The target is a bacterial CdiA-CT RNAse A domain-containing protein.

Target sequence: MRTRSATYPDRETAQWATQQVVTANEQLIHRWLAQSTRARLSIEAAWPARQEPVGRVLLQAMMLAGREPVEVRAARVVLRRDPARPHGFAVHATFPIHL

Starting antibody Fv, numbered sequentially along each chain: VH: QVQLVQSGAEVKKPGSSVKVSCKASGYTFTDYYMEWVRQAPGQGLEWMGIINPRPSFTDYNQRFKGRVTITADESTSTAYMELSSLRSEDTAVYYCARGNFLSSSALDLWGQGTLVTVSS VL: DIVMTQTPLSLSVTPGQPASISCRSSQSLVDDIGDTYLHWYLQKPGQSPQLLIYEASNRASGVPDRFSGSGSGTDFTLKISRVEAEDVGVYYCMQSLDPPFTFGQGTKLEIK

The predicted pose of the binder on its target:
């Protein structure tokens, strides 16, 4: 299932979702930093009960069928190692996802 | 100048230990992994283990069954590899190599190698 | 452990002719984000190994453009478009996906 477009509605929502994904995956991040040599880490979280969606996603199949983007309540964050940061990582990418 | 300089050749008896040093210069020591690779005479390359100086992390090739210990001293930018309970088959050239986590742990800088000879 | 298999183990090449070395892994070296954990090294006679290609296809600094790498998943290839005398030595592929990191057996390149 290929994503053609994924957008947050504004910077504040992007920052909130990104922080929530990081917080929800603190144990996985610590294991990655402490026990893994993998260059990047992909993490995600979902908020199915959230009143406001966190973004909009257009999948390739939807685009080919002429459909509009759907509102979603999940996000993915890709982290990279960054020893210059206090926590040892930085956000490489953040985007809403369709689960 | 960016380099890794290793300690000199050693001759050891079976059952003893060896500790090889690897001094880094010309780059920020804590920004990279340090890895150890050995090469027995006429043979290929064998990975021994890795240290990330910050955050502190080590991992070892289990074929050495706890005989290898890798450490690092940030204040001197020096990594160490100690191999204990030496056997004749441990005769090899031991290399330190810098692992670049931005390049999926490619070993982009190598020391000159340290010959360790184990004989009775 | 991930097994790395190189072919051929030995090559004898006329100067100016191309050379190709295959490396196969026992499992995919590309992770779910798309990072590739396959690297190539050259060990010239009497020297330490040196990085040639990282992440399957990227030339390391100072490596001539006659060297190229390709492949994905489990099958990777190092090519030398025109072999020169300074290219003699042993070529190794290496995986860095999962410890213990492992090397191929090496491919010795000689000039005919």
């Amino acid at each position: 299932m290929r994503t053609r477009s994924a957008t947050y509605p504004d910077r504040e929502t992007a920052q909130w979702a990104t922080q929530q994904v990081v917080t929800a995956n603190e144990q996985l991040i610590h294991r990655w930093l402490a026990q893994s040599t993998r260059a990047r880490l992909s993490i995600e979280a979902a908020w199915p009960a959230r009143q406001e969606p966190v973004g909009r996603v257009l999948l390739q199949a939807m685009m080919l069928a002429g459909r509009e983007p759907v509102e979603v309540r999940a996000a993915r964050v890709v982290l990279r190692r960054d020893p210059a940061r206090p926590h040892g990582f930085a956000v490489h990418a953040t985007f809403p996802i369709h689960l | 100048q960016v380099q890794l300089v290793q300690s000199g050749a050693e001759v050891k008896k079976p059952g003893s230990s060896v500790k090889v040093s690897c001094k880094a210069s010309g780059y920020t020591f804590t920004d990279y992994y340090m890895e150890w690779v050995r090469q027995a005479p006429g043979q290929g390359l064998e990975w021994m283990g890795i240290i990330n100086p910050r955050p502190s992390f080590t991992d070892y090739n289990q074929r050495f069954k706890g005989r290898v210990t890798i450490t690092a001293d940030e204040s001197t930018s020096t990594a160490y590899m100690e191999l204990s309970s030496l056997r004749s088959e441990d005769t090899a050239v031991y290399y330190c190599a810098r692992g670049n986590f931005l390049s999926s742990s490619a070993l982009d800088l190598w020391g000159q190698g340290t010959l360790v000879t184990v004989s009775s | 452990d991930i097994v790395m298999t190189q072919t051929p183990l030995s090559l004898s090449v006329t100067p100016g002719q191309p050379a190709s070395i295959s490396c196969r892994s026992s499992q995919s070296l590309v992770d779910d984000i798309g990072d590739t954990y396959l690297h190539w090294y050259l060990q010239k006679p009497g020297q330490s190994p040196q990085l040639l290609i990282y992440e399957a296809s990227n030339r390391a600094s100072g490596v001539p453009d006659r060297f190229s790498g390709s492949g994905s998943g489990t099958d990777f290839t190092l090519k030398i478009s025109r072999v020169e005398a300074e290219d003699v030595g042993v070529y190794y592929c290496m995986q860095s996906l999962d410890p213990p990191f492992t090397f191929g057996q090496g491919t010795k390149l000689e000039i005919k």

All structures and binding outcomes described here are computed predictions, not measurements.

The first round makes light-chain Asp31→Trp in CDR-L1, where the aspartate only grazes target Arg38. Against the target, this form is predicted to perform far worse than the starting design, which serves as the template. No reliable pose emerges. So slight a contact hardly explains the loss, though the large indole may crowd the loop.

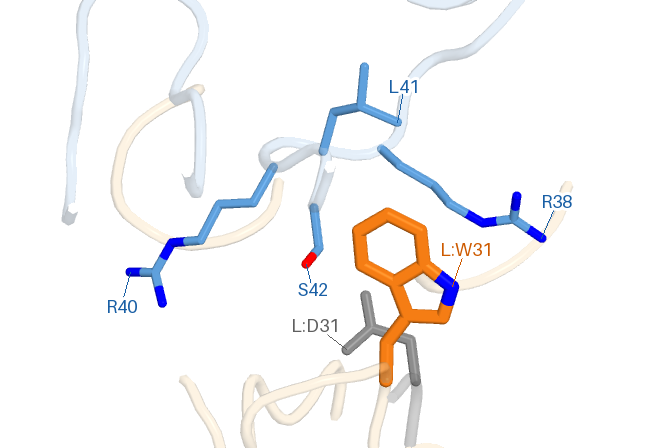
Light-chain Asp31→Trp near target Arg38 and Arg40, with the old side chain gray, the new one orange and target residues blue. The close-ups each come from a single predicted structure, whose polar contacts are dashed; the text goes by what most predictions agree on, which may be fewer bonds.

Light-chain Tyr37→Ala changes a CDR-L1 residue that lies against target Arg38 and hydrogen-bonds to the backbone of target Ala39. Carrying this swap, the modelled complex appears far less stable than the template. The binder cannot be placed with confidence, probably because alanine offers neither ring nor hydroxyl.

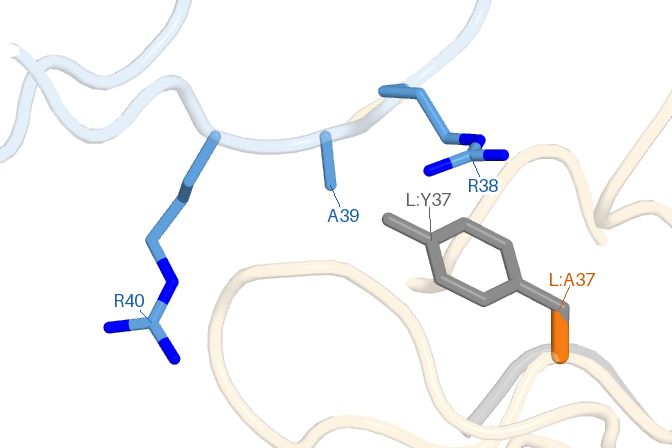
Light-chain Tyr37→Ala, laid onto the template's pose, with target Arg38, Ala39 and Arg40.

Heavy-chain Asp31→Arg/light-chain Ile33→Leu alters a CDR-H1 contact with target Pro83 and a CDR-L1 contact with target strand residues Arg40, Leu41, Ser42 and Val78. By prediction, this variant may well bind more tightly than the template, and it becomes the new one. Arg31 extends to target Ala84, while Leu33 gives up Val78 and gains a backbone hydrogen bond to Arg40. Heavy-chain Tyr33 loses its hydrogen bond to target Arg81. Either swap could account for the gain.

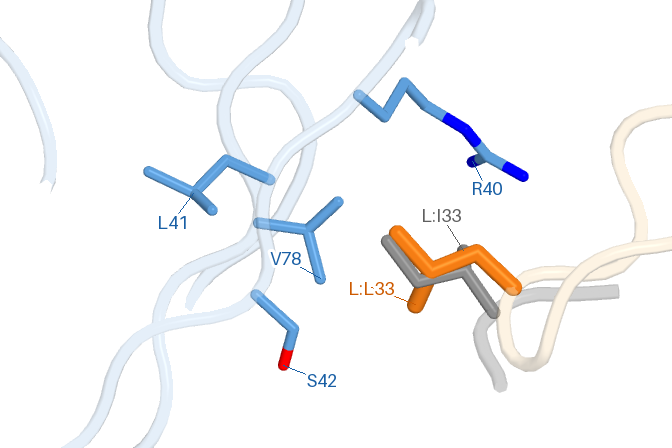
Light-chain Ile33→Leu with target Arg40, Leu41, Ser42 and Val78.

Light-chain Leu33→Gln/Leu97→Ala replaces that strand-facing leucine and another in CDR-L3, which holds target Arg38 by packing and a backbone hydrogen bond. The result is a large loss of predicted affinity. No dependable pose remains. Reduced nonpolar surface is a plausible cause, but the two swaps cannot be separated.

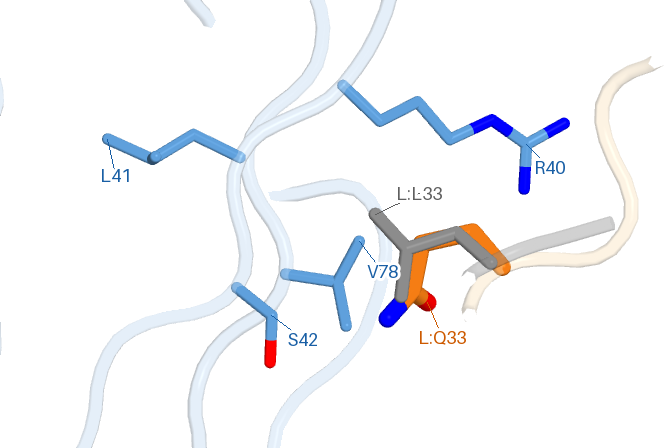
Light-chain Leu33→Gln with target Arg40, Leu41, Ser42 and Val78.

Light-chain Leu33→Phe changes only the leucine lying along target Arg40 to Ser42. Against the template, it is predicted to make a poorer binder. The ring reaches target Val78 and light-chain Asp35 adds packing against Arg40, but position 33 loses its backbone hydrogen bond. The extra bulk may displace the loop.

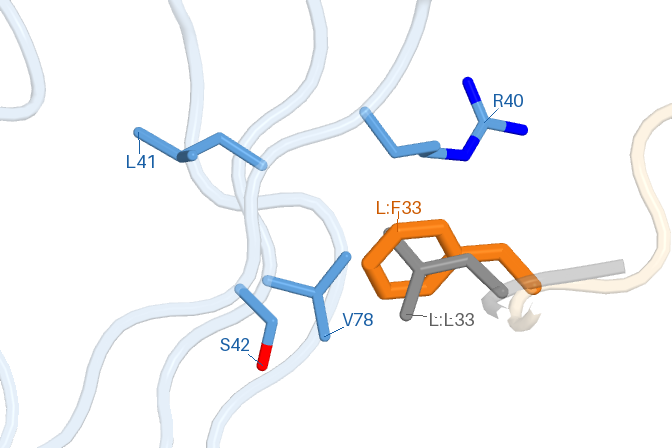
Light-chain Leu33→Phe with target Arg40, Leu41, Ser42 and Val78.

Heavy-chain Ser105→Asn enlarges a CDR-H3 residue that just brushes target Thr37. The binder bearing it is expected to stick about as well as the template, which is retained. Asparagine settles against Thr37 and heavy-chain Tyr33 hydrogen-bonds to the target's Ser36 backbone, while heavy-chain Arg31 leaves target Ala84. These changes may cancel.

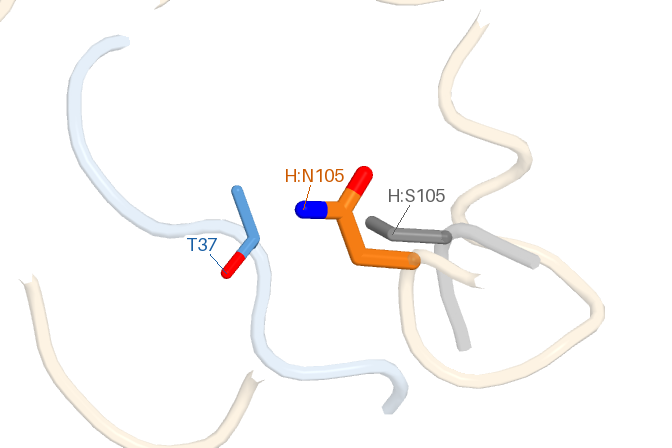
Heavy-chain Ser105→Asn beside target Thr37.

Heavy-chain Phe57→Pro/light-chain Leu97→Glu replaces a CDR-H2 ring resting on target helix residues Ala34 and Gln35, along with the leucine at target Arg38. This form performs worse than the template in the prediction. Pro57 keeps both helix contacts, and Glu97 forms a salt bridge to Arg38 as light-chain Asp98 loses its own. Several other contacts shift. The neighbouring acids may compete for one arginine, although the proline could also be responsible.

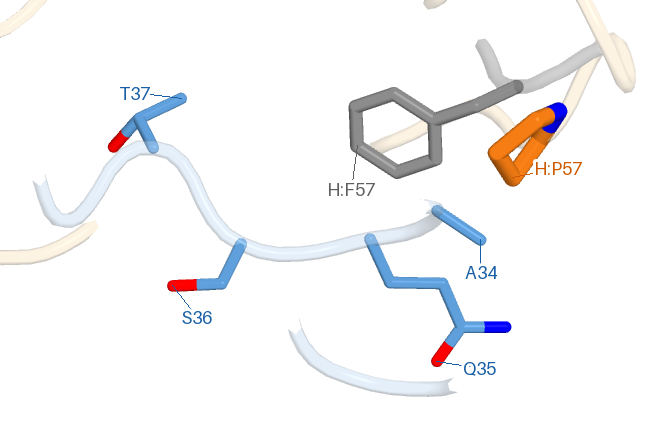
Heavy-chain Phe57→Pro with target Ala34 to Thr37.

Heavy-chain Ser105→Arg/light-chain Tyr37→Asn changes the serine near target Thr37 and the tyrosine engaging target Arg38 and Ala39. The computed complex appears much less stable than the template. It has no trustworthy pose. Losing the tyrosine may suffice, given the alanine result, but the arginine is not tested alone.

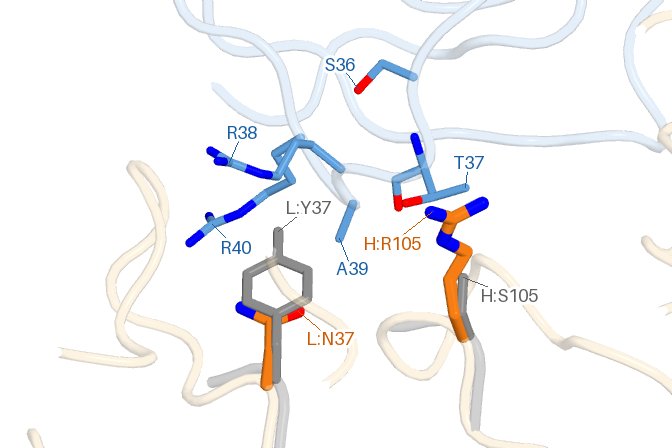
Heavy-chain Ser105→Arg/light-chain Tyr37→Asn, laid onto the template's pose, with target Ser36 to Arg40.

Heavy-chain Tyr33→Trp/light-chain Leu33→Lys alters the CDR-H1 tyrosine against target Thr37 and the leucine along target Arg40 to Ser42. As modelled, the variant may well bind far less tightly than the template. Tryptophan spreads over target Ala34 to Thr37 and lysine keeps the leucine's contacts, so the contacts explain little. A positive charge beside Arg40 may be repelled.

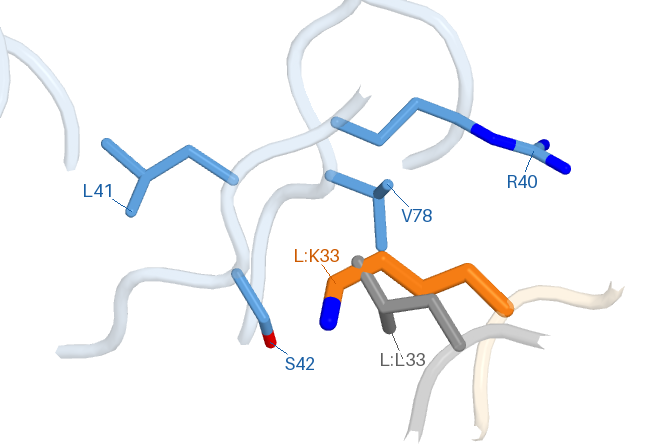
Light-chain Leu33→Lys with target Arg40, Leu41, Ser42 and Val78.

Heavy-chain Phe101→Pro replaces a CDR-H3 ring that leans on target Arg81 and Pro83. This round brings a large gain in predicted affinity, and the variant becomes the template. Proline touches the same residues, so contacts do not explain the gain. It may stiffen the loop in a shape suited to binding.

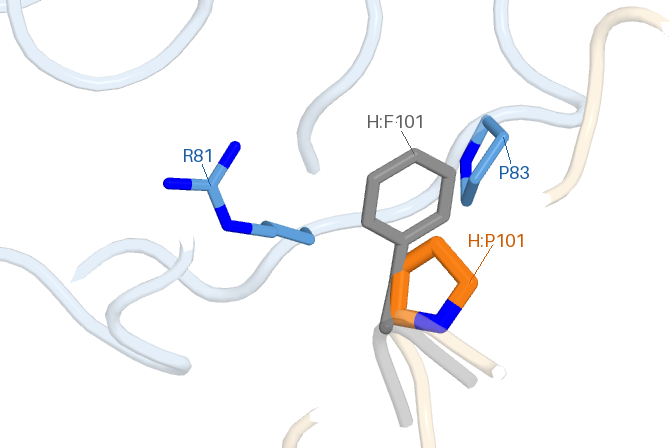
Heavy-chain Phe101→Pro with target Arg81 and Pro83.

Light-chain Asp35→Glu lengthens the CDR-L1 acid that forms a salt bridge with target Arg40. The swap is predicted to leave a poorer binder than the template. Glutamate keeps the bridge and adds packing against target Ala39 and Arg40, but light-chain Leu33 loses its backbone hydrogen bond. The shorter acid seems to let both bonds coexist.

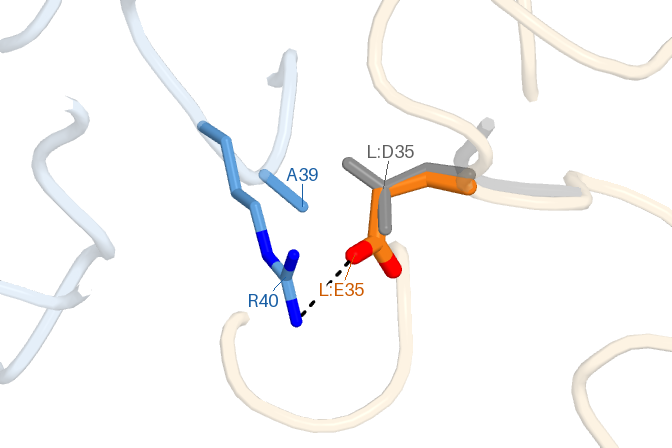
Light-chain Asp35→Glu with target Ala39 and Arg40.

Heavy-chain Tyr33→Trp now comes alone, on a template whose tyrosine touches target Thr37 and hydrogen-bonds to target Arg81. This binder is expected to stick about as well as the template, and the swap is not kept. Tryptophan lies against both residues, perhaps offsetting the lost bond. That points toward the lysine in the earlier pair, although the template has since changed.

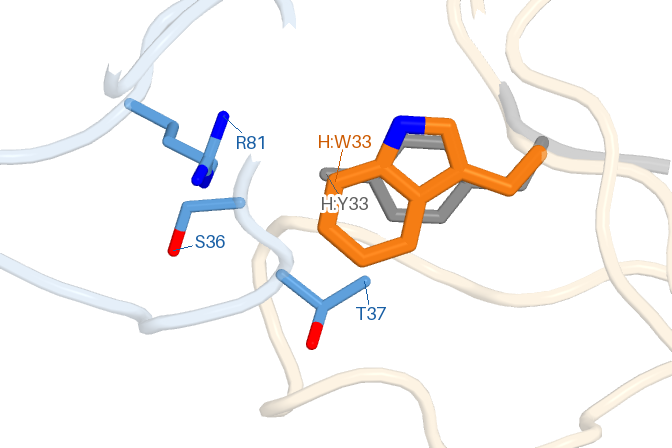
Heavy-chain Tyr33→Trp with target Ser36, Thr37 and Arg81.

Heavy-chain Tyr33→Gly removes the same side chain from target Thr37 and Arg81. The glycine form is predicted to perform worse than the template. It makes no lasting contact, which suggests that aromatic surface matters more here than the hydroxyl.

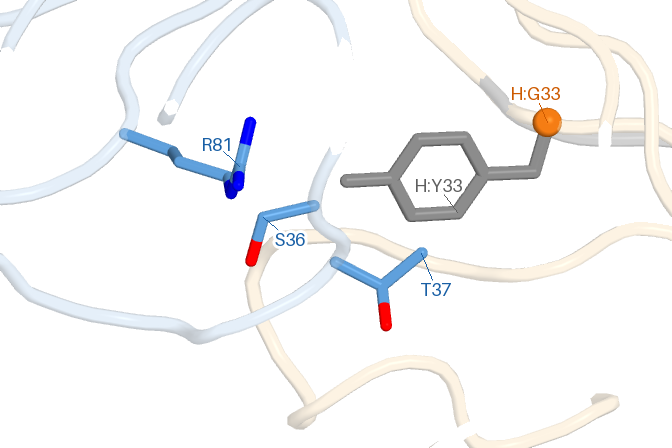
Heavy-chain Tyr33→Gly with target Ser36, Thr37 and Arg81.

Light-chain Leu33→Phe returns on the current template, where leucine still lines target Arg40 to Ser42. Carrying it, the modelled complex appears less stable than the template. Again the ring gains target Val78 and forfeits the backbone bond, and light-chain Tyr37 also loses packing against target Ala39. The repetition suggests that loop placement outweighs added reach.

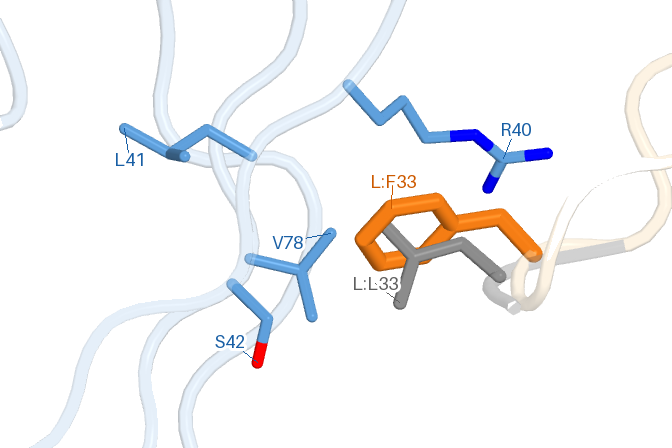
Light-chain Leu33→Phe with target Arg40, Leu41, Ser42 and Val78.

Light-chain Asp35→Glu/Asp98→Glu lengthens the acids paired with target Arg40 and Arg38, respectively. By prediction, the variant may well bind less tightly than the template. Both salt bridges survive, but light-chain Leu33 loses its backbone bond, as with Glu35 alone. That could explain the result, leaving the effect of Glu98 unresolved.

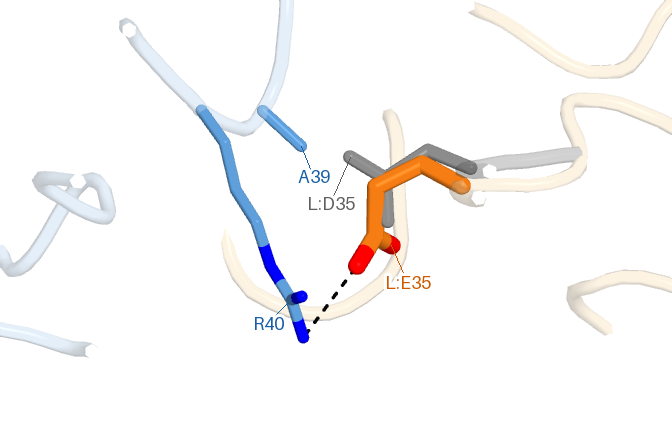
Light-chain Asp35→Glu with target Ala39 and Arg40.

Heavy-chain Ser105→Leu puts a nonpolar branch where serine skims target Thr37. Predicted affinity falls far below the template's. Leucine and heavy-chain Phe57 now meet Thr37, while heavy-chain Tyr33 leaves it and heavy-chain Pro55 leaves target Leu33 and Ala34. Since the similarly sized asparagine is tolerated, leucine's shape or lack of polarity may be what shifts the heavy chain.

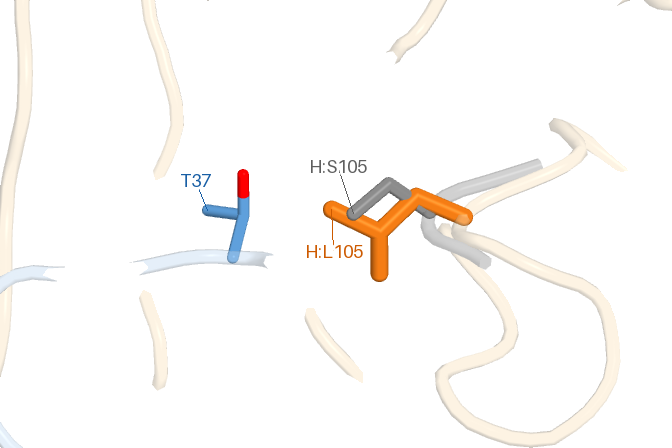
Heavy-chain Ser105→Leu beside target Thr37.

Heavy-chain Pro55→Tyr changes the CDR-H2 residue resting on target helix residues Leu33 and Ala34. The binder bearing it is predicted to stick better than the template, and the swap is kept. Tyrosine preserves both contacts, while its neighbours gain hydrogen bonds to the target backbone: heavy-chain Asn52 to Leu33, and heavy-chain Arg54 to Pro83 and Arg85. Releasing proline's constraint may let the loop settle closer.

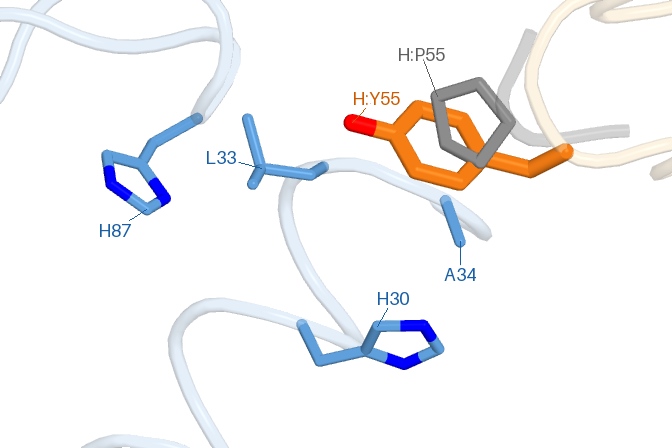
Heavy-chain Pro55→Tyr with target His30, Leu33, Ala34 and His87.

The best design overall carries heavy-chain Asp31→Arg/Pro55→Tyr/Phe101→Pro and light-chain Ile33→Leu. It is predicted to bind far better than the start, with a confidently modelled interface.

Final sequence: VH: QVQLVQSGAEVKKPGSSVKVSCKASGYTFTRYYMEWVRQAPGQGLEWMGIINPRYSFTDYNQRFKGRVTITADESTSTAYMELSSLRSEDTAVYYCARGNPLSSSALDLWGQGTLVTVSS VL: DIVMTQTPLSLSVTPGQPASISCRSSQSLVDDLGDTYLHWYLQKPGQSPQLLIYEASNRASGVPDRFSGSGSGTDFTLKISRVEAEDVGVYYCMQSLDPPFTFGQGTKLEIK

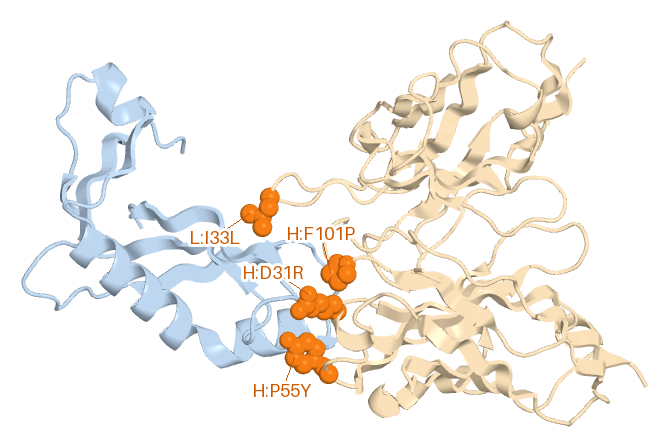
The final complex, with the target pale blue, the binder pale orange and side chains that differ from the start as orange spheres.

The predictions favor a light chain fitted closely to the target's Arg38 to Ser42 stretch. Light-chain Asp35 and Asp98 pair with the two arginines, Tyr37 supplies a ring and a hydrogen bond, and Leu33 and Leu97 combine packing with backbone bonds. On the heavy chain, they favor an aromatic residue at 33 against target Thr37, Tyr55 alongside Phe57 on the target helix, proline at 101 beside target Pro83, and a small polar residue at 105. Heavy-chain Asn52 and Arg54 bond to the target backbone, while Arg31 is supported only as part of a pair of swaps.

The predictions argue against tryptophan at light-chain 31, phenylalanine and probably lysine at light-chain 33, a longer acid at light-chain 35 and removal of light-chain Tyr37. They also disfavor glycine at heavy-chain 33 and leucine at heavy-chain 105. Along the target's strand, keeping the backbone hydrogen bond to Arg40 appears to be worth more than extra side-chain contact.